Designing a minibinder against a GTP-binding protein

The starting design, an 85-residue minibinder, lays its fourth helix across the helices of a GTP-binding protein, with its first helix and a loop adding contacts.

Target sequence: MPANLPPQYFEAEKTCRLAKRPEEKIAALEEMLAIMPKHKGTDHLRAELRGRIAKLTQLATKKSGVHRASMAIEKEGAAQ

Starting design: HQQFAQLSAAEQQALIDEIDRLRMRYYQASGEEQRRIMRQIFEVAIEGLPSLEKLREEYFKNGGDDPDLVLFKISMAMADARANQ

Backbone model:
Amino acid sequence: MPANLPPQYFEAEKTCRLAKRPEEKIAALEEMLAIMPKHKGTDHLRAELRGRIAKLTQLATKKSGVHRASMAIEKEGAAQ
Amino acid sequence: HQQFAQLSAAEQQALIDEIDRLRMRYYQASGEEQRRIMRQIFEVAIEGLPSLEKLREEYFKNGGDDPDLVLFKISMAMADARANQ
């Protein structure tokens, strides 16, 4: 069953599509997560959004201060 | 192949706008009409990005599971292809 996504979600999605810089895309994706209802019907979409944020964060880190970014992300797996 | 990349900026935007309009209709519809509209969305998207054929096959093979995720993936694939121009 489709999630009930409000109009503000689609505006943020459009912002993400039009943004050119990773930082701007990340901000739009976070806005989408903040707007989106948190229930079972949105679990997979929310996971996709979080995955894209993580990838863009790596990309932004790699571009700007990147020489040790991969070493600094030892906590990404949480308690592992 | 790279049909989306060969379109003008106005043509690329028209495809993206059409998909956005179809998505609005999708959320206002129910049942069989939603399935029909999802098929239309894929037809428009695949016309621009044939690589989305696999996503369409997976979606309908699985009985139309996760339409919100699939619609998001289609929208972002179109935008990513445009950004790579």
């Amino acid at each position: 069953m489709p999630a009930n996504l409000p109009p503000q979600y689609f505006e943020a999605e459009k912002t993400c599509r039009l943004a050119k810089r990773p930082e701007e895309k990340i901000a739009a994706l976070e806005e989408m997560l903040a707007i989106m209802p948190k229930h079972k019907g949105t679990d997979h979409l929310r996971a996709e959004l979080r995955g894209r944020i993580a990838k863009l964060t790596q990309l932004a880190t790699k571009k700007s201060g990147v020489h040790r970014a991969s070493m600094a992300i030892e906590k990404e797996g949480a308690a592992q | 192949h790279q049909q989306f990349a060969q379109l003008s900026a106005a043509e690329q935007q028209a495809l993206i706008d059409e998909i956005d309009r179809l998505r609005m209709r999708y959320y206002q519809a129910s049942g069989e009409e939603q399935r029909r509209i999802m098929r239309q969305i894929f037809e428009v998207a695949i016309e621009g990005l044939p690589s989305l054929e696999k996503l369409r096959e997976e979606y309908f093979k699985n009985g139309g599971d996760d339409p919100d995720l699939v619609l998001f993936k289609i929208s972002m694939a179109m935008a990513d292809a445009r950004a790579n121009q």

The binder's Leu69 and Phe72 sit against a largely nonpolar patch around target Leu45, while its Asp20, Arg23 and Asp80 form salt bridges with target Arg17, Glu13 and Arg52, respectively. Below, residues belong to the binder unless marked as the target's. Every structure and binding outcome here is computed, not measured.

Round 1. Tyr26 and Tyr27 touch target Pro2, and Tyr27 also meets target Phe10. Does Y26F+Y27T affect binding at all?

Result: Not really, the prediction is neutral. Both positions lose contact while Met76 gains some, suggesting the tyrosines are dispensable.

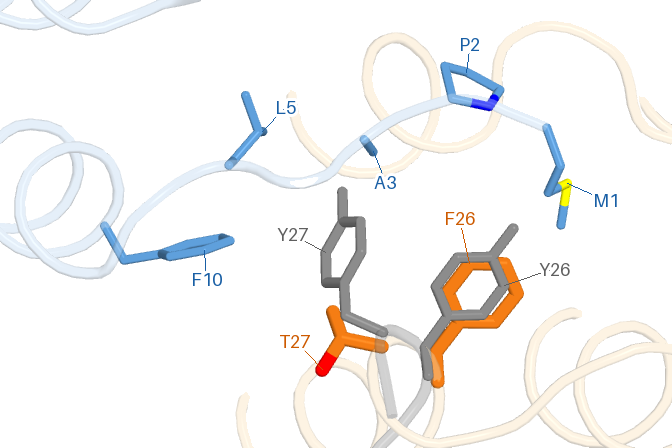
Y26F+Y27T, with old side chains gray, new ones orange, and target residues, including Pro2 and Phe10, blue. Only one of the repeated predictions is pictured each time, with dashes for its possible hydrogen bonds; the text goes by what most predictions agree on, which may be fewer bonds.

Round 2. Asp68 hydrogen-bonds to the backbone of target Ala3, and Met76 lies against target Cys16 and Arg52. Is binding lost with D68E+M76E?

Result: Yes, predicted binding declines. Glu76 pairs with target Lys25 and Arg52, but this apparently cannot offset hydrogen bonds lost at positions 68 and 75.

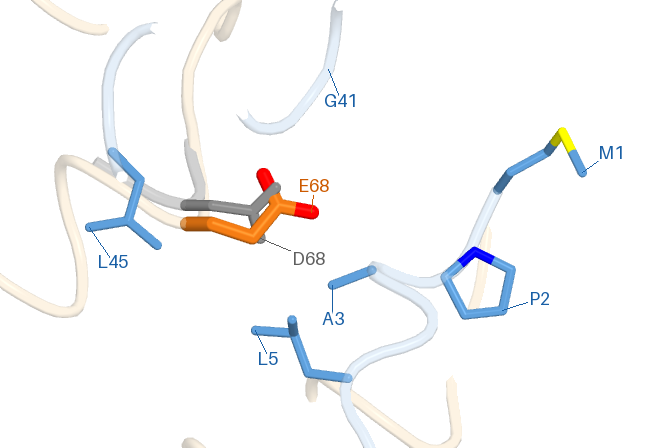
D68E beside target Pro2, Ala3 and Leu5.

Round 3. His1 has no lasting contact, and Leu69 rests on target Leu45 and Glu48. Does H1Q+L69E qualify as an improvement?

Result: It doesn't; predicted binding goes down. The binder shifts, and Glu69 takes over from Asp66 in bonding to target His44. A carboxylate probably suits leucine's nonpolar and acidic neighbours poorly.

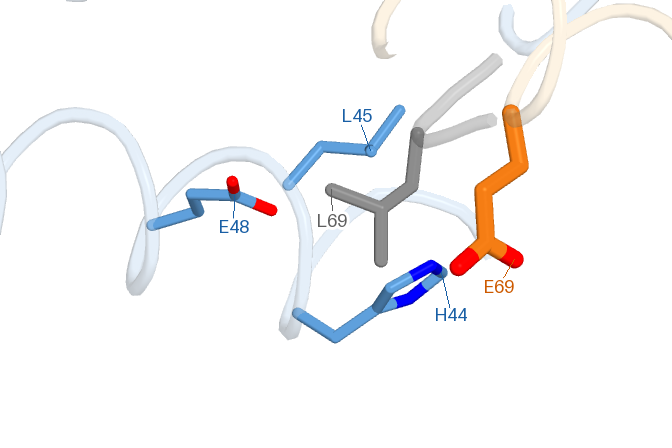
L69E beside target His44, Leu45 and Glu48.

Round 4. Loop residue Asp66 hydrogen-bonds to target His44, while Met78 in the fourth helix has no steady partner. What does D66E+M78I do to the complex?

Result: It is predicted to strengthen it, and this becomes the working design. Glu66 keeps the bond and Ile78 gains no partner, so contacts leave the improvement unexplained.

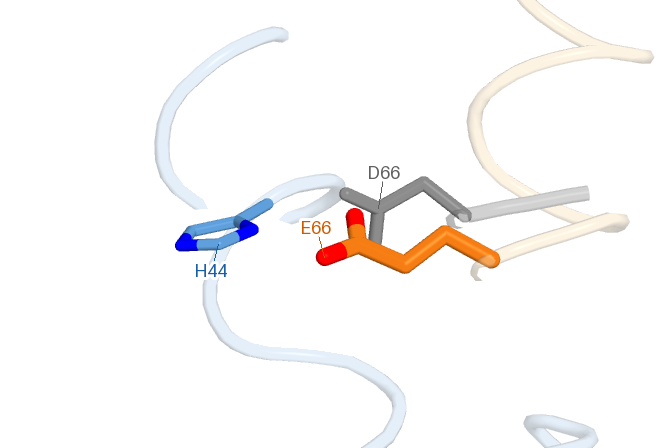
D66E beside target His44.

Round 5. Glu66, Asp68 and Asp80 bond to target His44, Ala3 and Arg52, respectively, and Lys73 grazes target Glu48. How does E66N+D68V+K73Y+D80E fare against the working design?

Result: Far worse in prediction, with no reliable placement on the target. Disturbing several polar anchors together may be the cause.

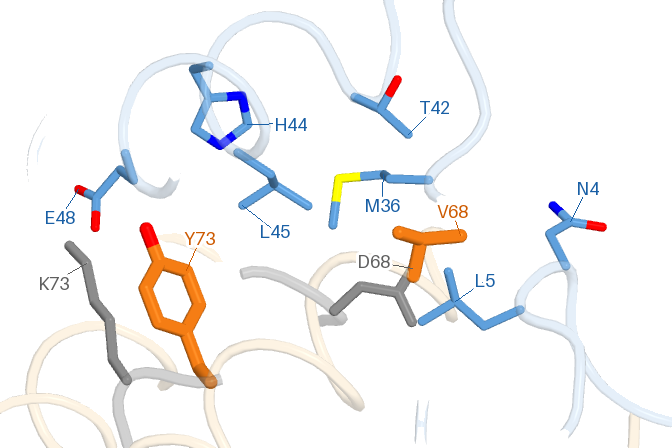
D68V+K73Y near target Leu5, His44 and Glu48.

Round 6. Arg23 pairs with target Glu13, and Ser75 hydrogen-bonds to target Glu13 and Arg17. Does R23Y+S75L do anything to binding?

Result: Yes, it greatly weakens predicted binding, leaving the pose uncertain. Tyrosine lacks the charge and leucine the hydroxyl that likely satisfied target Glu13.

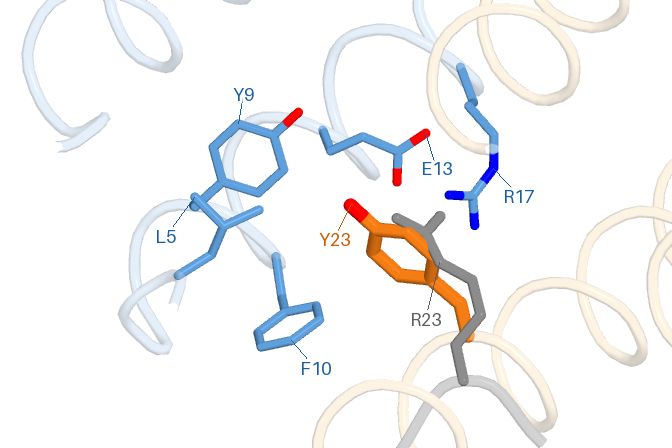
R23Y near target Phe10, Glu13 and Arg17.

Round 7. In the first helix, Leu15 makes no stable contact and Ile16 brushes target Arg17. Is binding lost with L15F+I16V?

Result: No, predicted binding is gained, and both replacements are kept. Their own contacts are unchanged, but Ser75 and Ile78 now press against target Glu13 and Arg17, respectively, perhaps through subtle repacking of the binder.

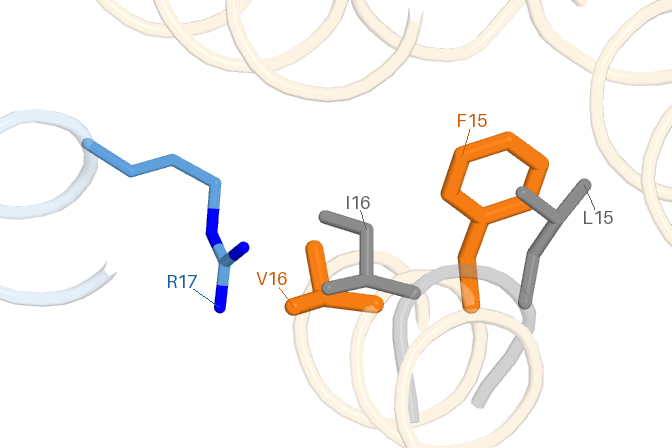
L15F+I16V near target Arg17.

Round 8. Phe72 nestles among target Leu29, Met32, Leu45 and Leu49. Ser75 bonds to target Glu13 and Arg17, Ala79 meets that arginine, and Arg82 skims target Leu18. Does F72P+S75G+A79Y+R82K earn a place?

Result: It doesn't; predicted binding falls sharply. The binder shifts, Pro72 meets target Leu5, Tyr9 and Leu45, and Glu66 and Asp68 lose their hydrogen bonds. Losing the ring probably hurts, and proline and glycine may destabilize the helix.

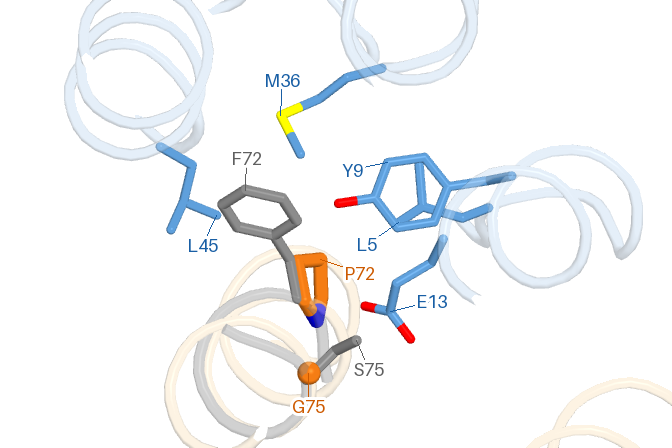
F72P+S75G near target Tyr9, Glu13 and Leu45, with the old binder laid onto the new pose.

Round 9. Loop residue Asp65 has no regular partner, while Ser75 bonds to target Glu13 and Arg17. What does D65K+S75N do to the strength of the complex?

Result: It weakens the modelled complex greatly. Asn75 keeps serine's bonds and Lys65 finds no partner, so the contacts do not explain the drop.

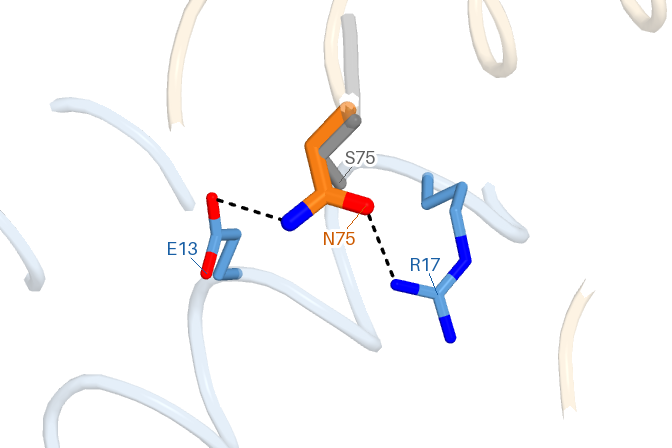
S75N beside target Glu13 and Arg17.

Round 10. Asp68 bonds to the backbone of target Ala3, and Ile78 leans on target Arg17. How does D68E+I78M compare with the working design?

Result: It is predicted to fare worse. Met78 only grazes the arginine, and Glu68 touches target Pro2 and Leu5 but again loses the backbone bond, suggesting glutamate is too long here.

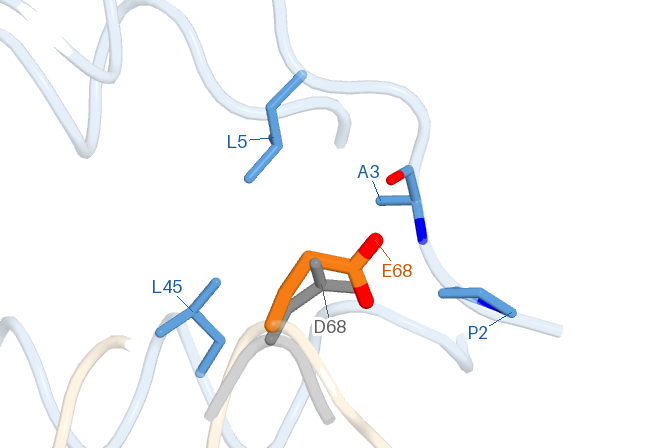
D68E near target Pro2, Ala3 and Leu5.

Round 11. Glu66 bonds to target His44, and Ile78 contacts target Arg17. Does E66S+I78V change binding at all?

Result: Yes, predicted binding is much weaker. Ser66 keeps the histidine bond, but Val78 loses contact and Ser75 lets go of target Glu13. Shorter side chains may support the interface less well.

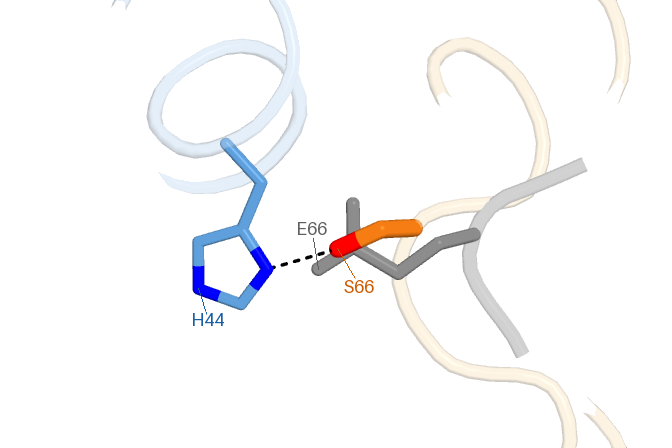
E66S beside target His44.

Round 12. Ser75 bonds to target Glu13 and Arg17, and Asp80 pairs with target Arg52. Is binding lost with S75E+D80E?

Result: Yes, computed binding declines steeply, and no dependable pose emerges. Repulsion between Glu75 and target Glu13 is plausible, though Glu80 may contribute.

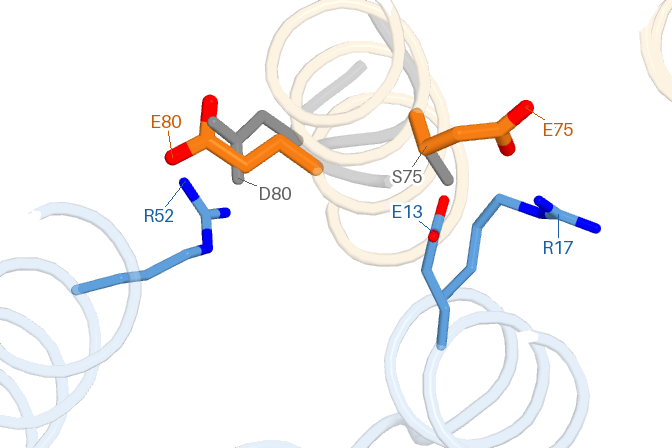
S75E+D80E laid onto the earlier pose, near target Glu13, Arg17 and Arg52.

Round 13. Loop residues Gln3 and Gly48 lack steady contacts, while Leu71 brushes target Glu13 and Arg82 brushes target Leu18. Does Q3P+G48P+L71F+R82L qualify as an improvement?

Result: It qualifies; predicted binding goes up, giving a new working design. Phe71 and Leu82 only graze target Glu13 and Arg17, so contacts offer little explanation. The prolines might stiffen their loops, but no single replacement can be credited.

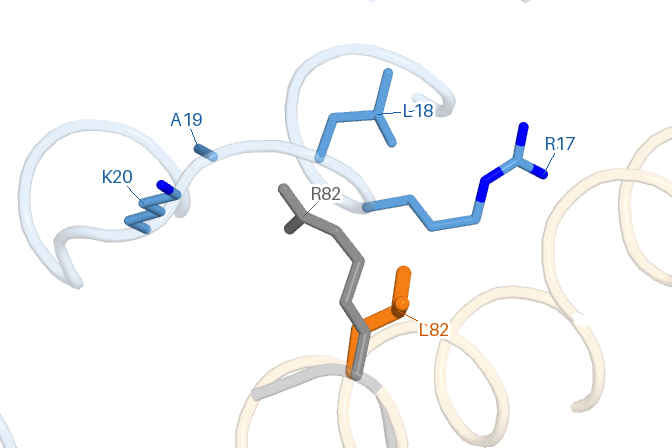
R82L near target Arg17 and Leu18.

Round 14. Arg23 and Ser75 engage target Glu13, Asp68 bonds to target Ala3, and Ile78 meets target Arg17. What does R23D+D68N+S75D+I78R do to the complex?

Result: It is predicted to weaken it severely, with no trustworthy pose. Like charges probably clash, with Asp23 and Asp75 facing target Glu13, and Arg78 facing target Arg17.

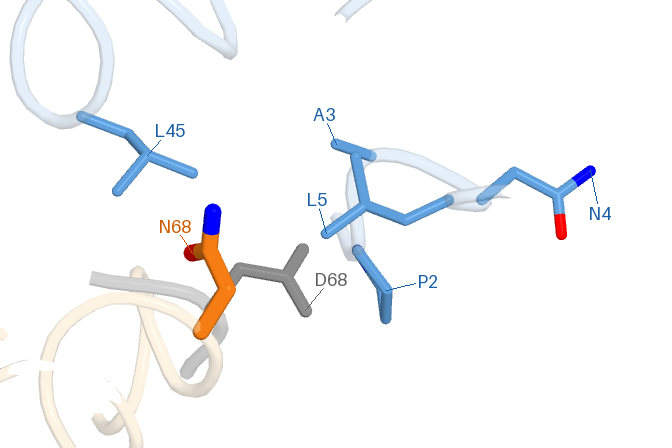
D68N laid onto the earlier pose, near target Ala3 and Leu5.

Round 15. Phe72 fills the nonpolar patch, Ala79 touches target Arg17, Leu82 grazes it, and Asp65 has no partner. How does D65F+F72L+A79T+L82Y fare?

Result: Far worse, by prediction. Thr79 moves to target Cys16 and Lys25, and Leu72 misses target Leu29 and Met32, suggesting leucine underfills the patch. A new salt bridge from Lys73 to target Glu48 does not rescue the design.

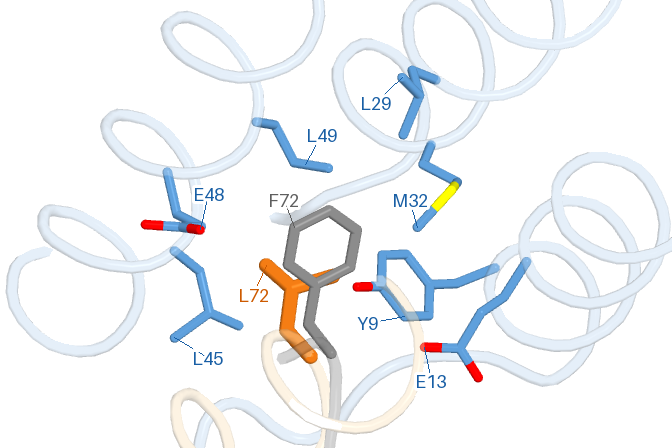
F72L among target Leu29, Met32, Leu45 and Leu49.

Round 16. Arg23 and Ser75 hold target Glu13, Asp68 bonds to target Ala3, and Leu69 rests on target His44, Leu45 and Glu48. Does R23M+D68V+L69N+S75N affect binding?

Result: Yes, expected binding drops greatly, and the placement is unresolved. The likely cost is losing a salt bridge, a backbone bond and nonpolar packing together.

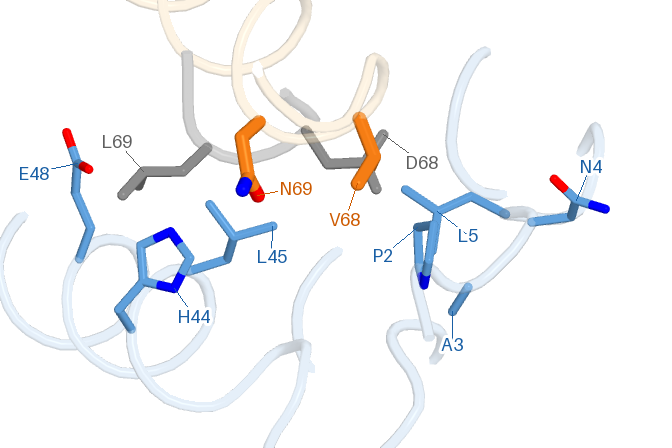
D68V+L69N near target Ala3, His44 and Leu45.

Round 17. Leu69 sits as before, Phe71 and Leu82 skim target Glu13 and Arg17, and Asp65 remains unpartnered. Is binding lost with D65G+L69M+F71Y+L82M?

Result: Yes, predicted binding declines sharply, without a reliable pose to explain why. Added flexibility from Gly65 or a poorer fit by Met69 might contribute.

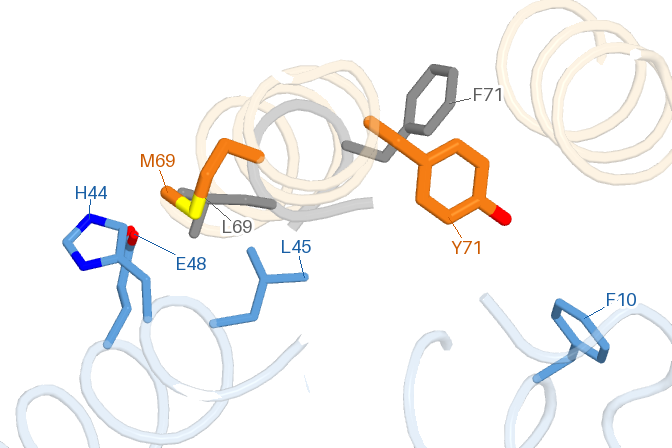
L69M+F71Y near target Phe10, His44, Leu45 and Glu48.

The best design comes from round 13 and carries Q3P+L15F+I16V+G48P+D66E+L71F+M78I+R82L. It is predicted to bind far better than the start, with a confidently modelled interface.

Final design: HQPFAQLSAAEQQAFVDEIDRLRMRYYQASGEEQRRIMRQIFEVAIEPLPSLEKLREEYFKNGGDEPDLVFFKISMAIADALANQ

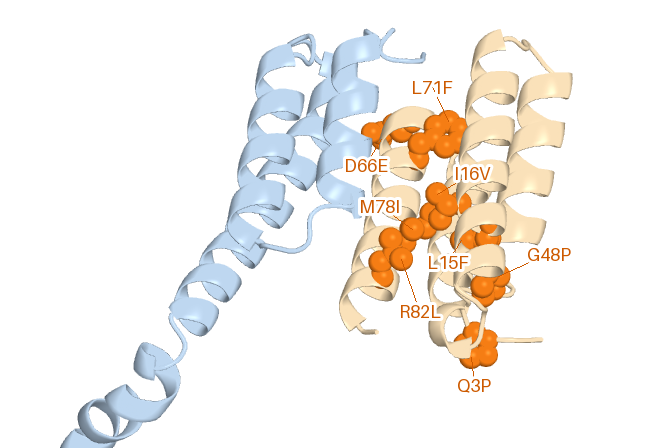
The final complex, with the target pale blue, the binder pale orange, and side chains changed from the start as orange spheres.

For this target, the predictions favor a helix with a large aromatic residue, Phe72, and a nonpolar neighbour, Leu69, on the patch around target Leu45. Around them, they favor short, acidic Asp68 at the backbone of target Ala3, Glu66 at target His44, and small, polar Ser75 with positive Arg23 at target Glu13. The favored design also keeps Asp20, Ile78 and Ala79 against target Arg17, and Met76 and Asp80 against target Arg52.

Because replacements come in groups, these preferences are inferences. Predicted gains come from changes at the rim or away from the interface, although every variant replacing Asp65 does poorly. The predictions argue against shrinking Phe72, lengthening Asp68, replacing Leu69 or Ser75, putting helix breakers in the contact helix, and setting like charges face to face.